User: Which surface of this bacterial DUF4406 domain-containing protein does the antibody Fv cover?

Target: MKVYIAGKITGNPDYKRQFLDAERYLKSQGHITMNPAVLPAGFEHHEYMTICFAMINVCDAVYFLHNWTVSIGARMEFDHAKSIEKILIFQVVERLESPLPSHMYDNPVFLEVGMNAES

Starting binder: VH: QVQLQQSGAEVKKPGESLKISCEASGYSSTSFLIGWVRQMPGKGLEWMGIISVGDSVTRYSPPFQGQVTITADRSITTAYLEWSSLKASDTAMYYCARVLLVGGLALFIPWGQGTLVTVSS VL: DIQMTQSPDSLAVSLGERATINCESSQTLSNSDITINFLAWYQQKPGQPPKLLISWASVRESGVPDRFSGSGSGTSFTLTISSLQAEDVAVYYCQQGNRKPVTFGQGTRLEIK

Predicted structure:
């Protein structure tokens, strides 16, 4: 399948590695990957969303990284991909301690207090 | 494909100890999460607790804290649920399930076949 | 703890007809912009373990027939079976995974009328 990778980029100093690891994994499974982490810096958020929606439109599936729920961009991509009936695939965490802070899995308080992603 | 195989049905008397097992197979990760769920006869699902099999870190739902012990044996990819002294109210179906944490959502997939525990005098 | 209340407790529906099961949570299961919902639906057929049907309130799991759909946000969610089949006789559970401890609804028993 052609697979777009969605996850937290803004405010995530480790995003290039996370997206690259996902790309390597998906390619090892026989997929063609669309990795937005290679897009150049300096554009506005809505410009990235326009580009990324077009990328999703030409893919068969979207692969959501484990941090996707704290990213405004990734949540918008979730709504878009679902609305146009793309296959949704989710990266899983298989331990109680994750690469992300534990509050994101046990008590997602920042999702409840109106944390805007990208901040 | 991950599969969970539970130990067979148990018939016990009050005050006896019991340890039931949940063995995972078809697994490629060095760690995974196993949760335990109780279903009393004719009742719904109750989350009991969870263990990381790789490092034995455990967490319990409050009603079950101190009531049961969840352990694991990493070498055979097996989780256990243990009672030191069974009560008649422990009569139930006990499921294990692989727990996946997906963006902060806990999902149970797959489930073991269940272990029926009957405690009667 | 987040309390999950399903309605009705039991439901009888004719083959080929639409079945609707509701789930209400004591607290919101949505994120702040209401784009994602921390809710799952499970099916437990007689004599079988539960099976995950729907994640994120509306995303069907692989192998789940298209007649199953989930909807809702905030504190109110719905599982719909658009055309009931004989093999859909089961108890259905909603489950929140937003806050610890994880909690399940009490279940809704679905039967053929």
């Amino acid at each position: 399948m052609k697979v777009y990778i969605a996850g937290k980029i803004t405010g995530n100093p480790d995003y290039k590695r996370q997206f690259l690891d996902a790309e390597r994994y998906l390619k090892s499974q026989g997929h063609i990957t669309m990795n937005p982490a290679v897009l150049p810096a300096g554009f506005e958020h809505h410009e990235y969303m326009t580009i990324c929606f077009a990328m999703i439109n030409v893919c068969d599936a979207v692969y959501f990284l484990h941090n996707w729920t704290v990213s405004i961009g990734a949540r918008m991509e979730f709504d878009h991909a679902k609305s146009i009936e793309k296959i949704l695939i989710f990266q899983v965490v298989e331990r109680l301690e994750s690469p992300l802070p534990s509050h994101m899995y046990d008590n997602p308080v920042f999702l409840e207090v109106g944390m805007n992603a990208e901040s | 494909q991950v599969q969970l195989q539970q130990s067979g049905a148990e018939v016990k008397k009050p005050g006896e100890s019991l340890k039931i097992s949940c063995e995972a197979s078809g697994y490629s990760s060095t760690s995974f999460l196993i949760g335990w769920v109780r279903q009393m006869p004719g009742k719904g699902l109750e989350w009991m607790g969870i263990i990381s099999v790789g490092d034995s870190v455990t967490r319990y739902s409050p009603p079950f804290q101190g009531q049961v012990t969840i352990t694991a044996d990493r070498s055979i990819t097996t989780a256990y649920l243990e009672w030191s002294s069974l009560k008649a109210s422990d009569t139930a179906m006990y499921y294990c399930a692989r727990v996946l944490l997906v963006g902060g959502l806990a999902l149970f997939i797959p489930w073991g076949q269940g272990t029926l525990v009957t405690v009667s005098s | 703890d987040i309390q999950m209340t399903q309605s009705p407790d039991s439901l009888a529906v004719s083959l080929g007809e639409r079945a609707t099961i509701n789930c209400e949570s004591s607290q919101t299961l949505s994120n702040s912009d209401i784009t994602i919902n921390f809710l799952a639906w499970y099916q437990q057929k007689p004599g079988q373990p539960p099976k995950l049907l729907i994640s994120w309130a509306s995303v069907r799991e692989s192998g789940v027939p298209d007649r199953f759909s989930g909807s809702g946000s905030g504190t109110s969610f719905t599982l719909t079976i658009s055309s009931l089949q004989a093999e859909d006789v089961a108890v259905y559970y909603c489950q929140q995974g937003n806050r610890k401890p994880v909690t399940f609804g009490q279940g809704t028993r679905l039967e053929i009328k």

Reply: The light chain covers a helical patch around target W68, R75 and F78, while the heavy chain follows a strand and loop from target F90 to L96. Numbering is sequential along each chain. All structures and binding effects here are computed predictions, not laboratory measurements. Each candidate is compared with the parent sequence, the best design so far.

User: Heavy-chain S52 rests against target L96, and heavy-chain R59 forms a salt bridge with target D106. What would you anticipate from S52V with R59F?

Reply: A predicted decline. No reliable pose emerges. Losing the charge pair may contribute, but the edits cannot be judged separately.

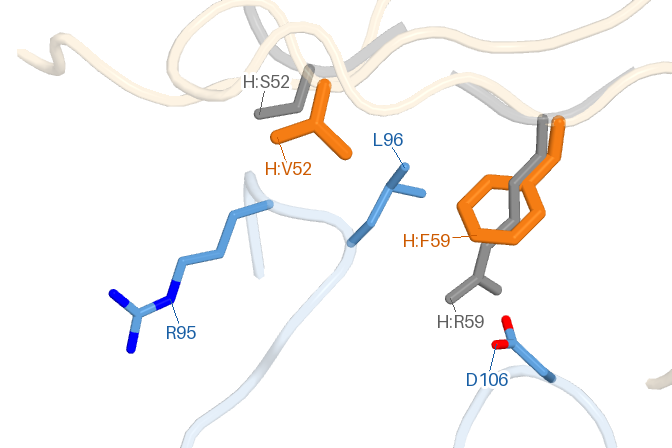
Heavy-chain S52V and R59F overlaid on the parent pose near target L96 and D106, with old side chains gray, new ones orange and target residues blue. Each close-up shows one of several predicted models, with close polar atoms joined by dashes; the text counts only contacts that most of the models share.

User: Light-chain I36 contacts target W68, T69, R75 and F78, and light-chain R99 pairs with target E112. Would I36V with R99S count as affinity-maturing?

Reply: Yes, predicted affinity rises, and both edits enter the parent sequence. V36 keeps target W68 and R75, while S99 has no stable partner. The pose shifts, bringing light-chain N31 against target R75 and light-chain V59 against target V113. The smaller side chains may let the binder settle better.

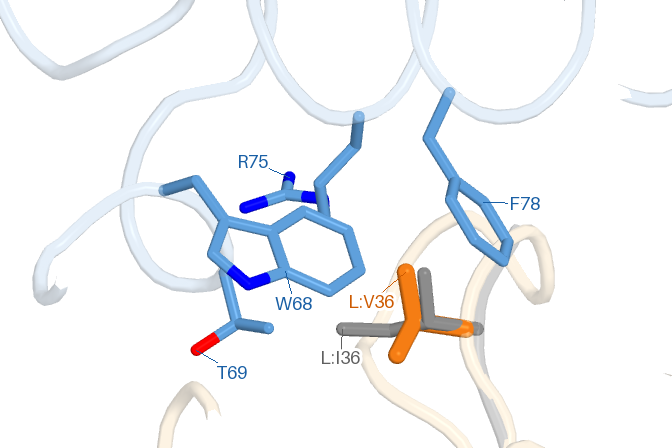
Light-chain I36V near target W68, T69, R75 and F78, with the old binder overlaid on the new pose.

User: Heavy-chain L101 packs against target V93 and shares a backbone hydrogen bond with it, while heavy-chain L107 grazes target L111. Does L101I with L107F leave affinity intact?

Reply: No, predicted affinity drops sharply. The binder cannot be placed with confidence. Isoleucine branches near the backbone and might disturb that bond, though the added ring could also interfere.

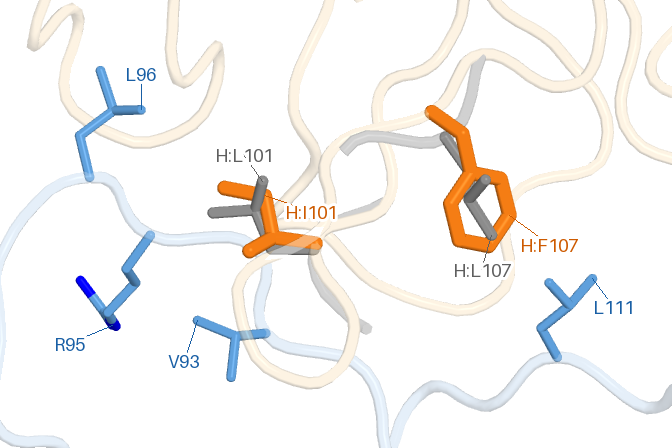
Heavy-chain L101I and L107F overlaid on the parent pose near target V93 and L111.

User: Heavy-chain F32 brushes target E94, and light-chain T35 brushes target R75 and F78. What do you expect from F32S with T35E?

Reply: A steep predicted decline. There is no dependable pose to explain it. Removing the ring might loosen the heavy-chain loop, or glutamate might suit the helical patch poorly.

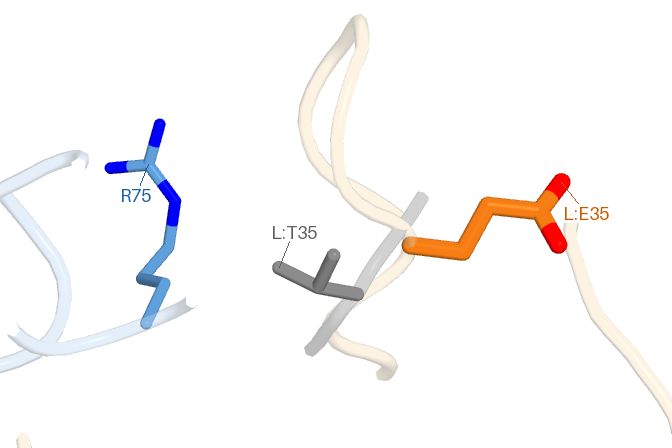
Light-chain T35E overlaid on the parent pose near target R75.

User: Light-chain V59 sits against target F78 and V113, and light-chain E61 skims target L111 and V113. Would V59D with E61F mature affinity?

Reply: No, it erodes predicted affinity severely. D59 only grazes target F78 and K82, and F61 finds no lasting contact. A charge on that hydrophobic surface is a plausible cost, although this candidate does not isolate it.

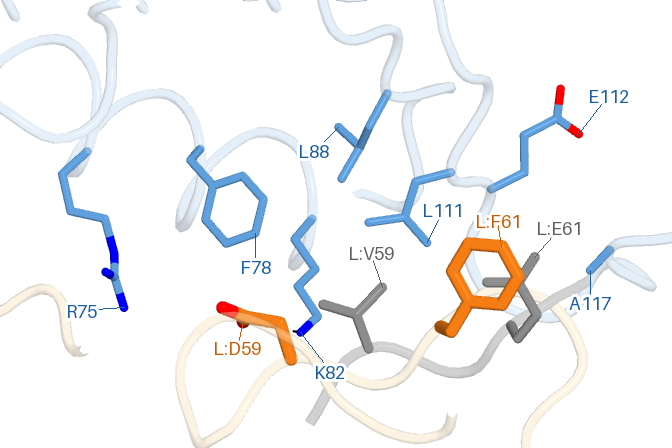
Light-chain V59D and E61F near target F78, K82 and L111.

User: The backbone of heavy-chain G103 hydrogen-bonds to target T69, and light-chain E61 still skims target L111 and V113. Is affinity unchanged by G103S with E61Y?

Reply: No, predicted affinity increases, and both edits carry forward. S103 hydrogen-bonds to target W68 and the backbone of target H66, while Y61 lightly touches target G114 and M115. Elsewhere, heavy-chain Y27 gains packing with target E94 and light-chain V36 with target T69, but the recently gained light-chain N31 and V59 contacts lapse. The serine's hydrogen bonds may explain the gain, though tyrosine could contribute.

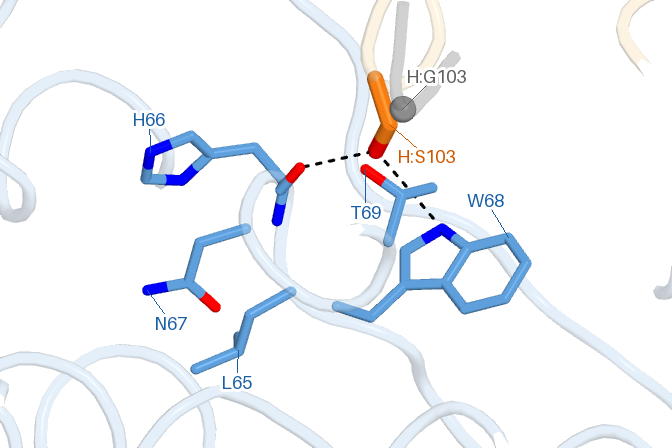
Heavy-chain G103S near target H66, W68 and T69.

User: Light-chain N31 grazes target T69 and R75, and light-chain V36 lies against both and target W68. What would N31D with V36I do to binding?

Reply: A large decline is predicted. D31 forms a salt bridge with target R75, and I36 trades target T69 for F78. These reasonable-looking contacts do not explain the loss, and they show that an extra salt bridge guarantees nothing.

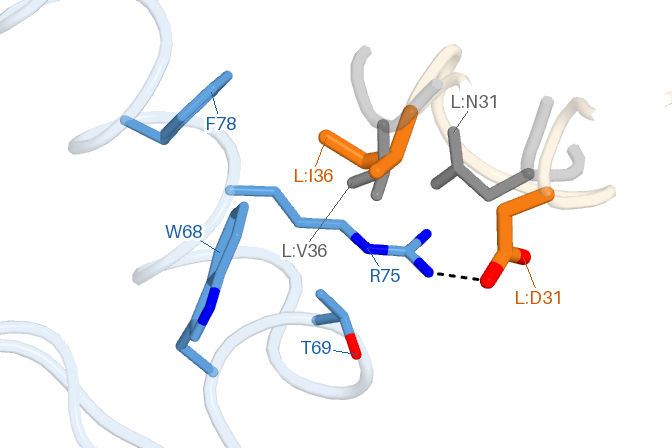
Light-chain N31D and V36I near target W68, T69, R75 and F78.

User: Heavy-chain R98 forms a salt bridge with target E94, and heavy-chain L100 contacts target V92 and E94. Is R98T with L100F affinity-maturing?

Reply: No, modelled affinity falls a long way. T98 has no steady partner and F100 keeps only target V92, although light-chain W56 gains target F78. Both edited residues let go of target E94, probably leaving its charge poorly compensated.

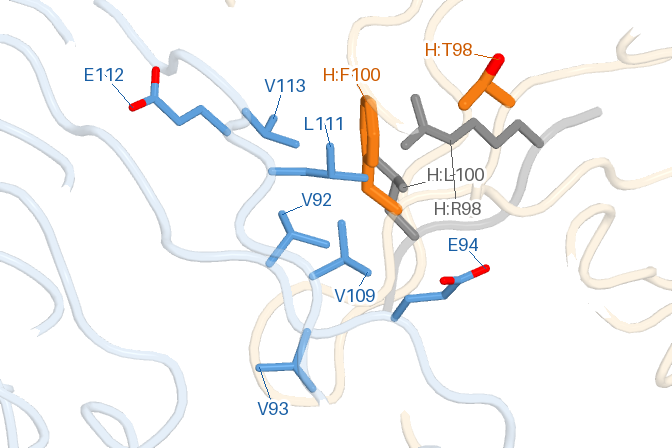
Heavy-chain R98T and L100F near target V92 and E94.

User: Heavy-chain S29 just reaches target N107 and V109, and heavy-chain R98 pairs with target E94. Does S29M with R98Y preserve affinity?

Reply: No, predicted affinity drops. M29 packs against target E94, and Y98 only brushes target V109. Heavy-chain Y27 and L100 also lose target E94. Methionine packing seems a poor substitute for a positive partner.

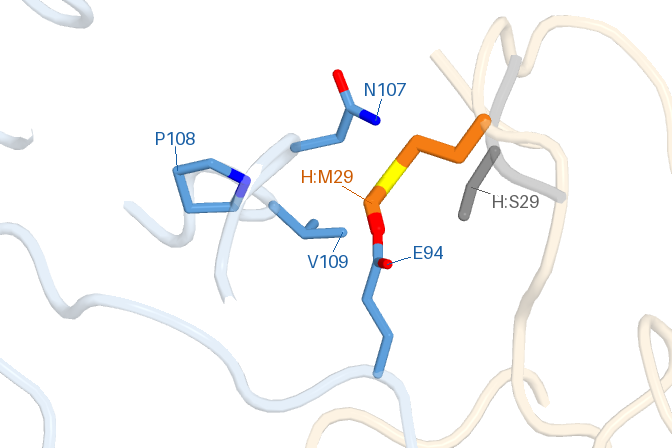
Heavy-chain S29M near target E94, N107 and V109.

User: Heavy-chain V57 rests on target L96, while heavy-chain L107 now has no stable contact. What would you anticipate from V57T with L107F?

Reply: A predicted decline. T57 retains target L96, F107 reaches target L111, and heavy-chain Y27 loses its packing with target E94. The contacts give no clear cause, though a hydroxyl may be unwelcome beside leucine.

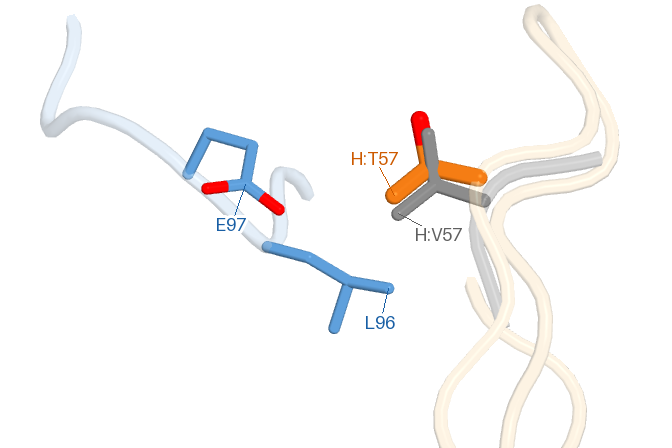
Heavy-chain V57T near target L96 and E97.

User: Heavy-chain S28 has no steady partner, and light-chain D33 forms a salt bridge with target R75. Would S28L with D33I mature affinity?

Reply: No, it greatly erodes predicted affinity. Neither new residue holds the target, and heavy-chain S29 replaces heavy-chain Y27 in hydrogen-bonding to target E94. The likeliest cost is the lost salt bridge, which isoleucine cannot supply.

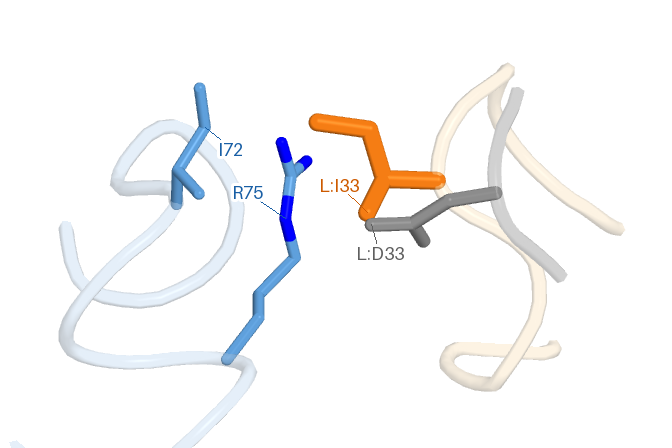
Light-chain D33I near target I72 and R75.

User: Heavy-chain Y27 packs against and hydrogen-bonds to target E94, and heavy-chain V102 contacts target F90. Does Y27K with V102I leave affinity intact?

Reply: No, computed affinity drops. K27 leaves target E94 and merely grazes target N107. I102 adds target V92, heavy-chain S103 bonds to target T69, and light-chain W56 reaches target F78. With gains alongside losses, the cause is unclear.

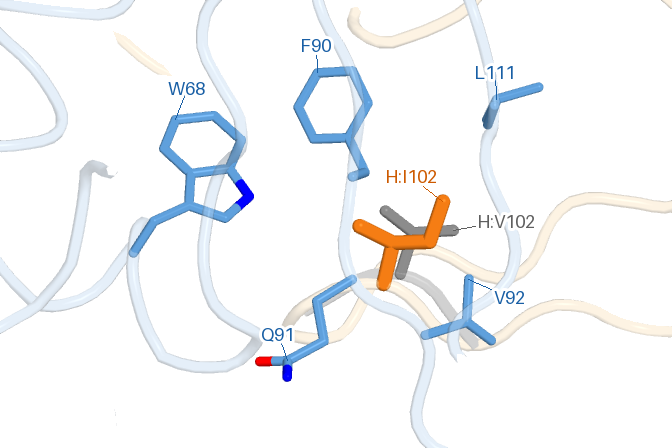
Heavy-chain V102I near target F90 and V92.

User: Heavy-chain V102 still contacts target F90, and light-chain T35 skims target R75, F78 and D79. What do you expect from V102A with T35L?

Reply: A predicted improvement, and this candidate becomes the parent sequence. A102 only brushes target V92, but L35 packs along target R75, M76 and D79. Light-chain N31, V36 and Y61 gain target R75, F78 and L111, respectively. Fuller coverage of the helix may outweigh the packing given up. Heavy-chain Y27 loses target E94, so that contact appears dispensable.

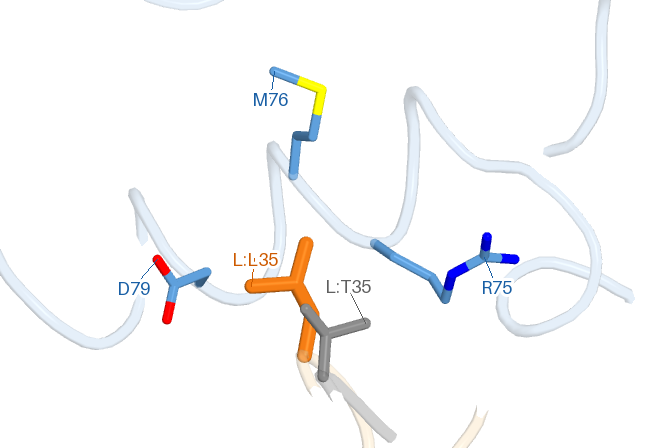
Light-chain T35L near target R75, M76 and D79.

User: Heavy-chain S31 hydrogen-bonds to the backbone of target E94, and light-chain Y61 lies on target L111 and V113. Would S31D with Y61L count as affinity-maturing?

Reply: No, it erodes predicted affinity. Heavy-chain D31 and D55 both form salt bridges with target R95, while L61 keeps only target L111. The new charge pairs may not repay the lost hydrogen bond and the ring's broader packing.

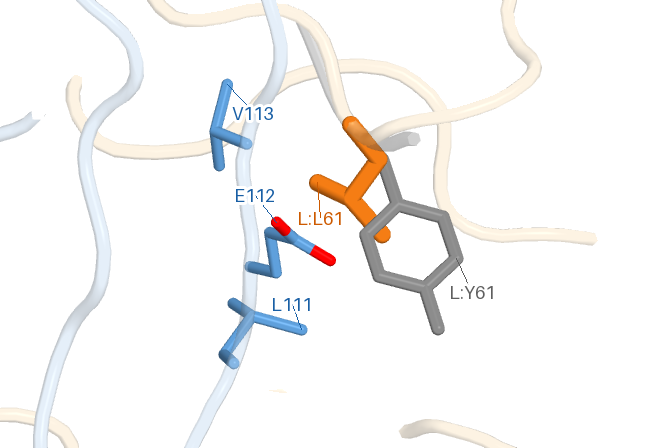
Light-chain Y61L near target L111, E112 and V113.

User: Heavy-chain S103 hydrogen-bonds to target H66 and T69 and nestles against target W68, while light-chain Y61 covers target L111 and V113. Does affinity hold with S103T and Y61N?

Reply: No, predicted affinity drops steeply. T103 keeps only the bond to the backbone of target H66, and N61 scarcely reaches target L111 through V113. Threonine's extra methyl may spoil a close fit, and asparagine offers little hydrophobic surface.

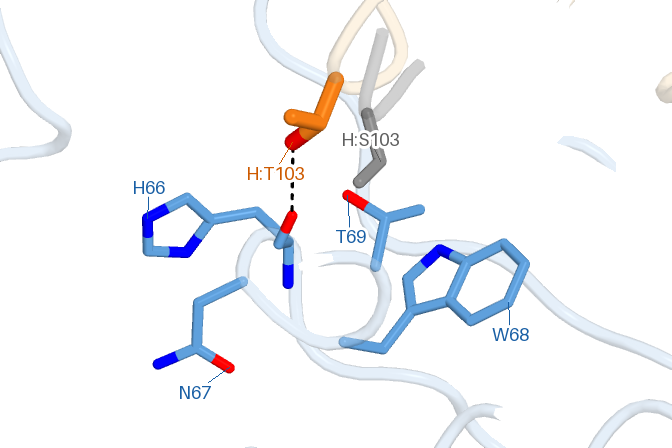
Heavy-chain S103T near target H66, W68 and T69.

User: Heavy-chain I50 contacts target L96, and heavy-chain R98 pairs with target E94. What would you anticipate from I50M with R98H?

Reply: A large predicted decline. No trustworthy pose results. Histidine is shorter than arginine and mostly neutral, so it probably cannot maintain the salt bridge, though methionine may share the blame.

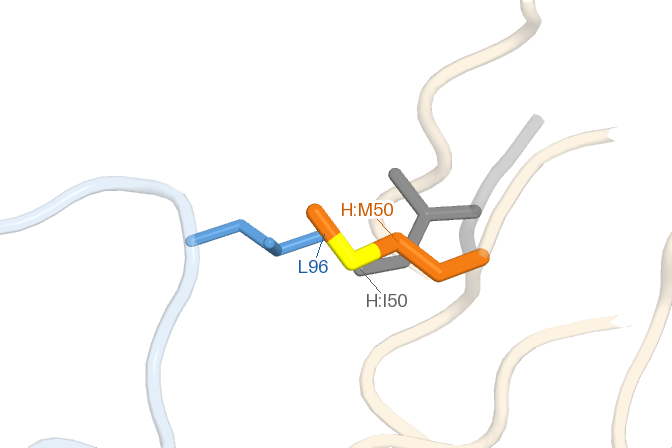
Heavy-chain I50M near target L96.

User: Heavy-chain S103 still engages target H66, W68 and T69, and light-chain N31 leans on target R75. Would S103P with N31G mature affinity?

Reply: No, expected affinity falls. P103 touches target H66 and T69 without hydrogen bonds, and G31 has no lasting contact. Proline's lack of both a hydroxyl and a backbone NH may matter, as may the packing lost with glycine.

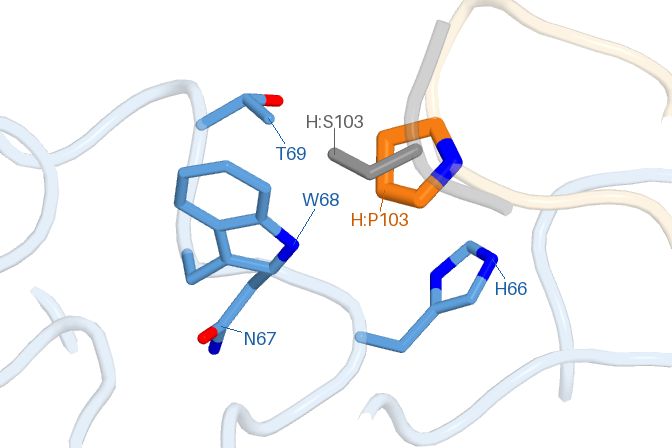
Heavy-chain S103P near target H66, W68 and T69.

User: Which design comes out best overall?

Reply: It carries heavy-chain V102A and G103S with light-chain T35L, I36V, E61Y and R99S. It is predicted to be far better than the start, with a confidently modelled interface.

Final binder: VH: QVQLQQSGAEVKKPGESLKISCEASGYSSTSFLIGWVRQMPGKGLEWMGIISVGDSVTRYSPPFQGQVTITADRSITTAYLEWSSLKASDTAMYYCARVLLASGLALFIPWGQGTLVTVSS VL: DIQMTQSPDSLAVSLGERATINCESSQTLSNSDILVNFLAWYQQKPGQPPKLLISWASVRYSGVPDRFSGSGSGTSFTLTISSLQAEDVAVYYCQQGNSKPVTFGQGTRLEIK

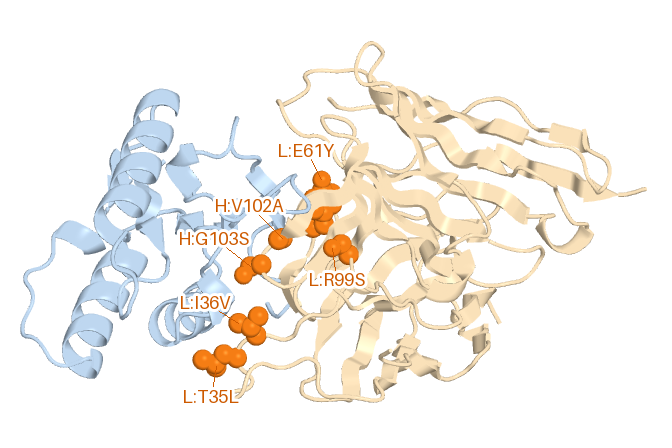
The final complex, with the target pale blue, the binder pale orange and side chains that differ from the start as orange spheres.

User: What does this target want from a binder?

Reply: The edits come in pairs, so individual preferences are inferences. The predictions favor keeping two charge pairs: heavy-chain R98 with target E94, and light-chain D33 with target R75. They also favor a small hydrogen-bonding residue, serine, at heavy-chain 103 beside target H66, W68 and T69, and the backbone bond from heavy-chain L101 to target V93.

Around these, they favor hydrophobic packing. Heavy-chain L33, I50 and V57 surround target L96, and heavy-chain L100 meets target V92. Light-chain L35 and V36 cover the helical patch, light-chain W56 meets target W68 and F90, light-chain V59 meets target F78 and L88, and light-chain Y61 spans target L111 and V113.

The predictions disfavor candidates that break either charge pair, put a charge at light-chain 59, replace light-chain Y61 with something smaller, or place threonine or proline at heavy-chain 103. Extra bulk and extra salt bridges do not reliably improve predicted binding.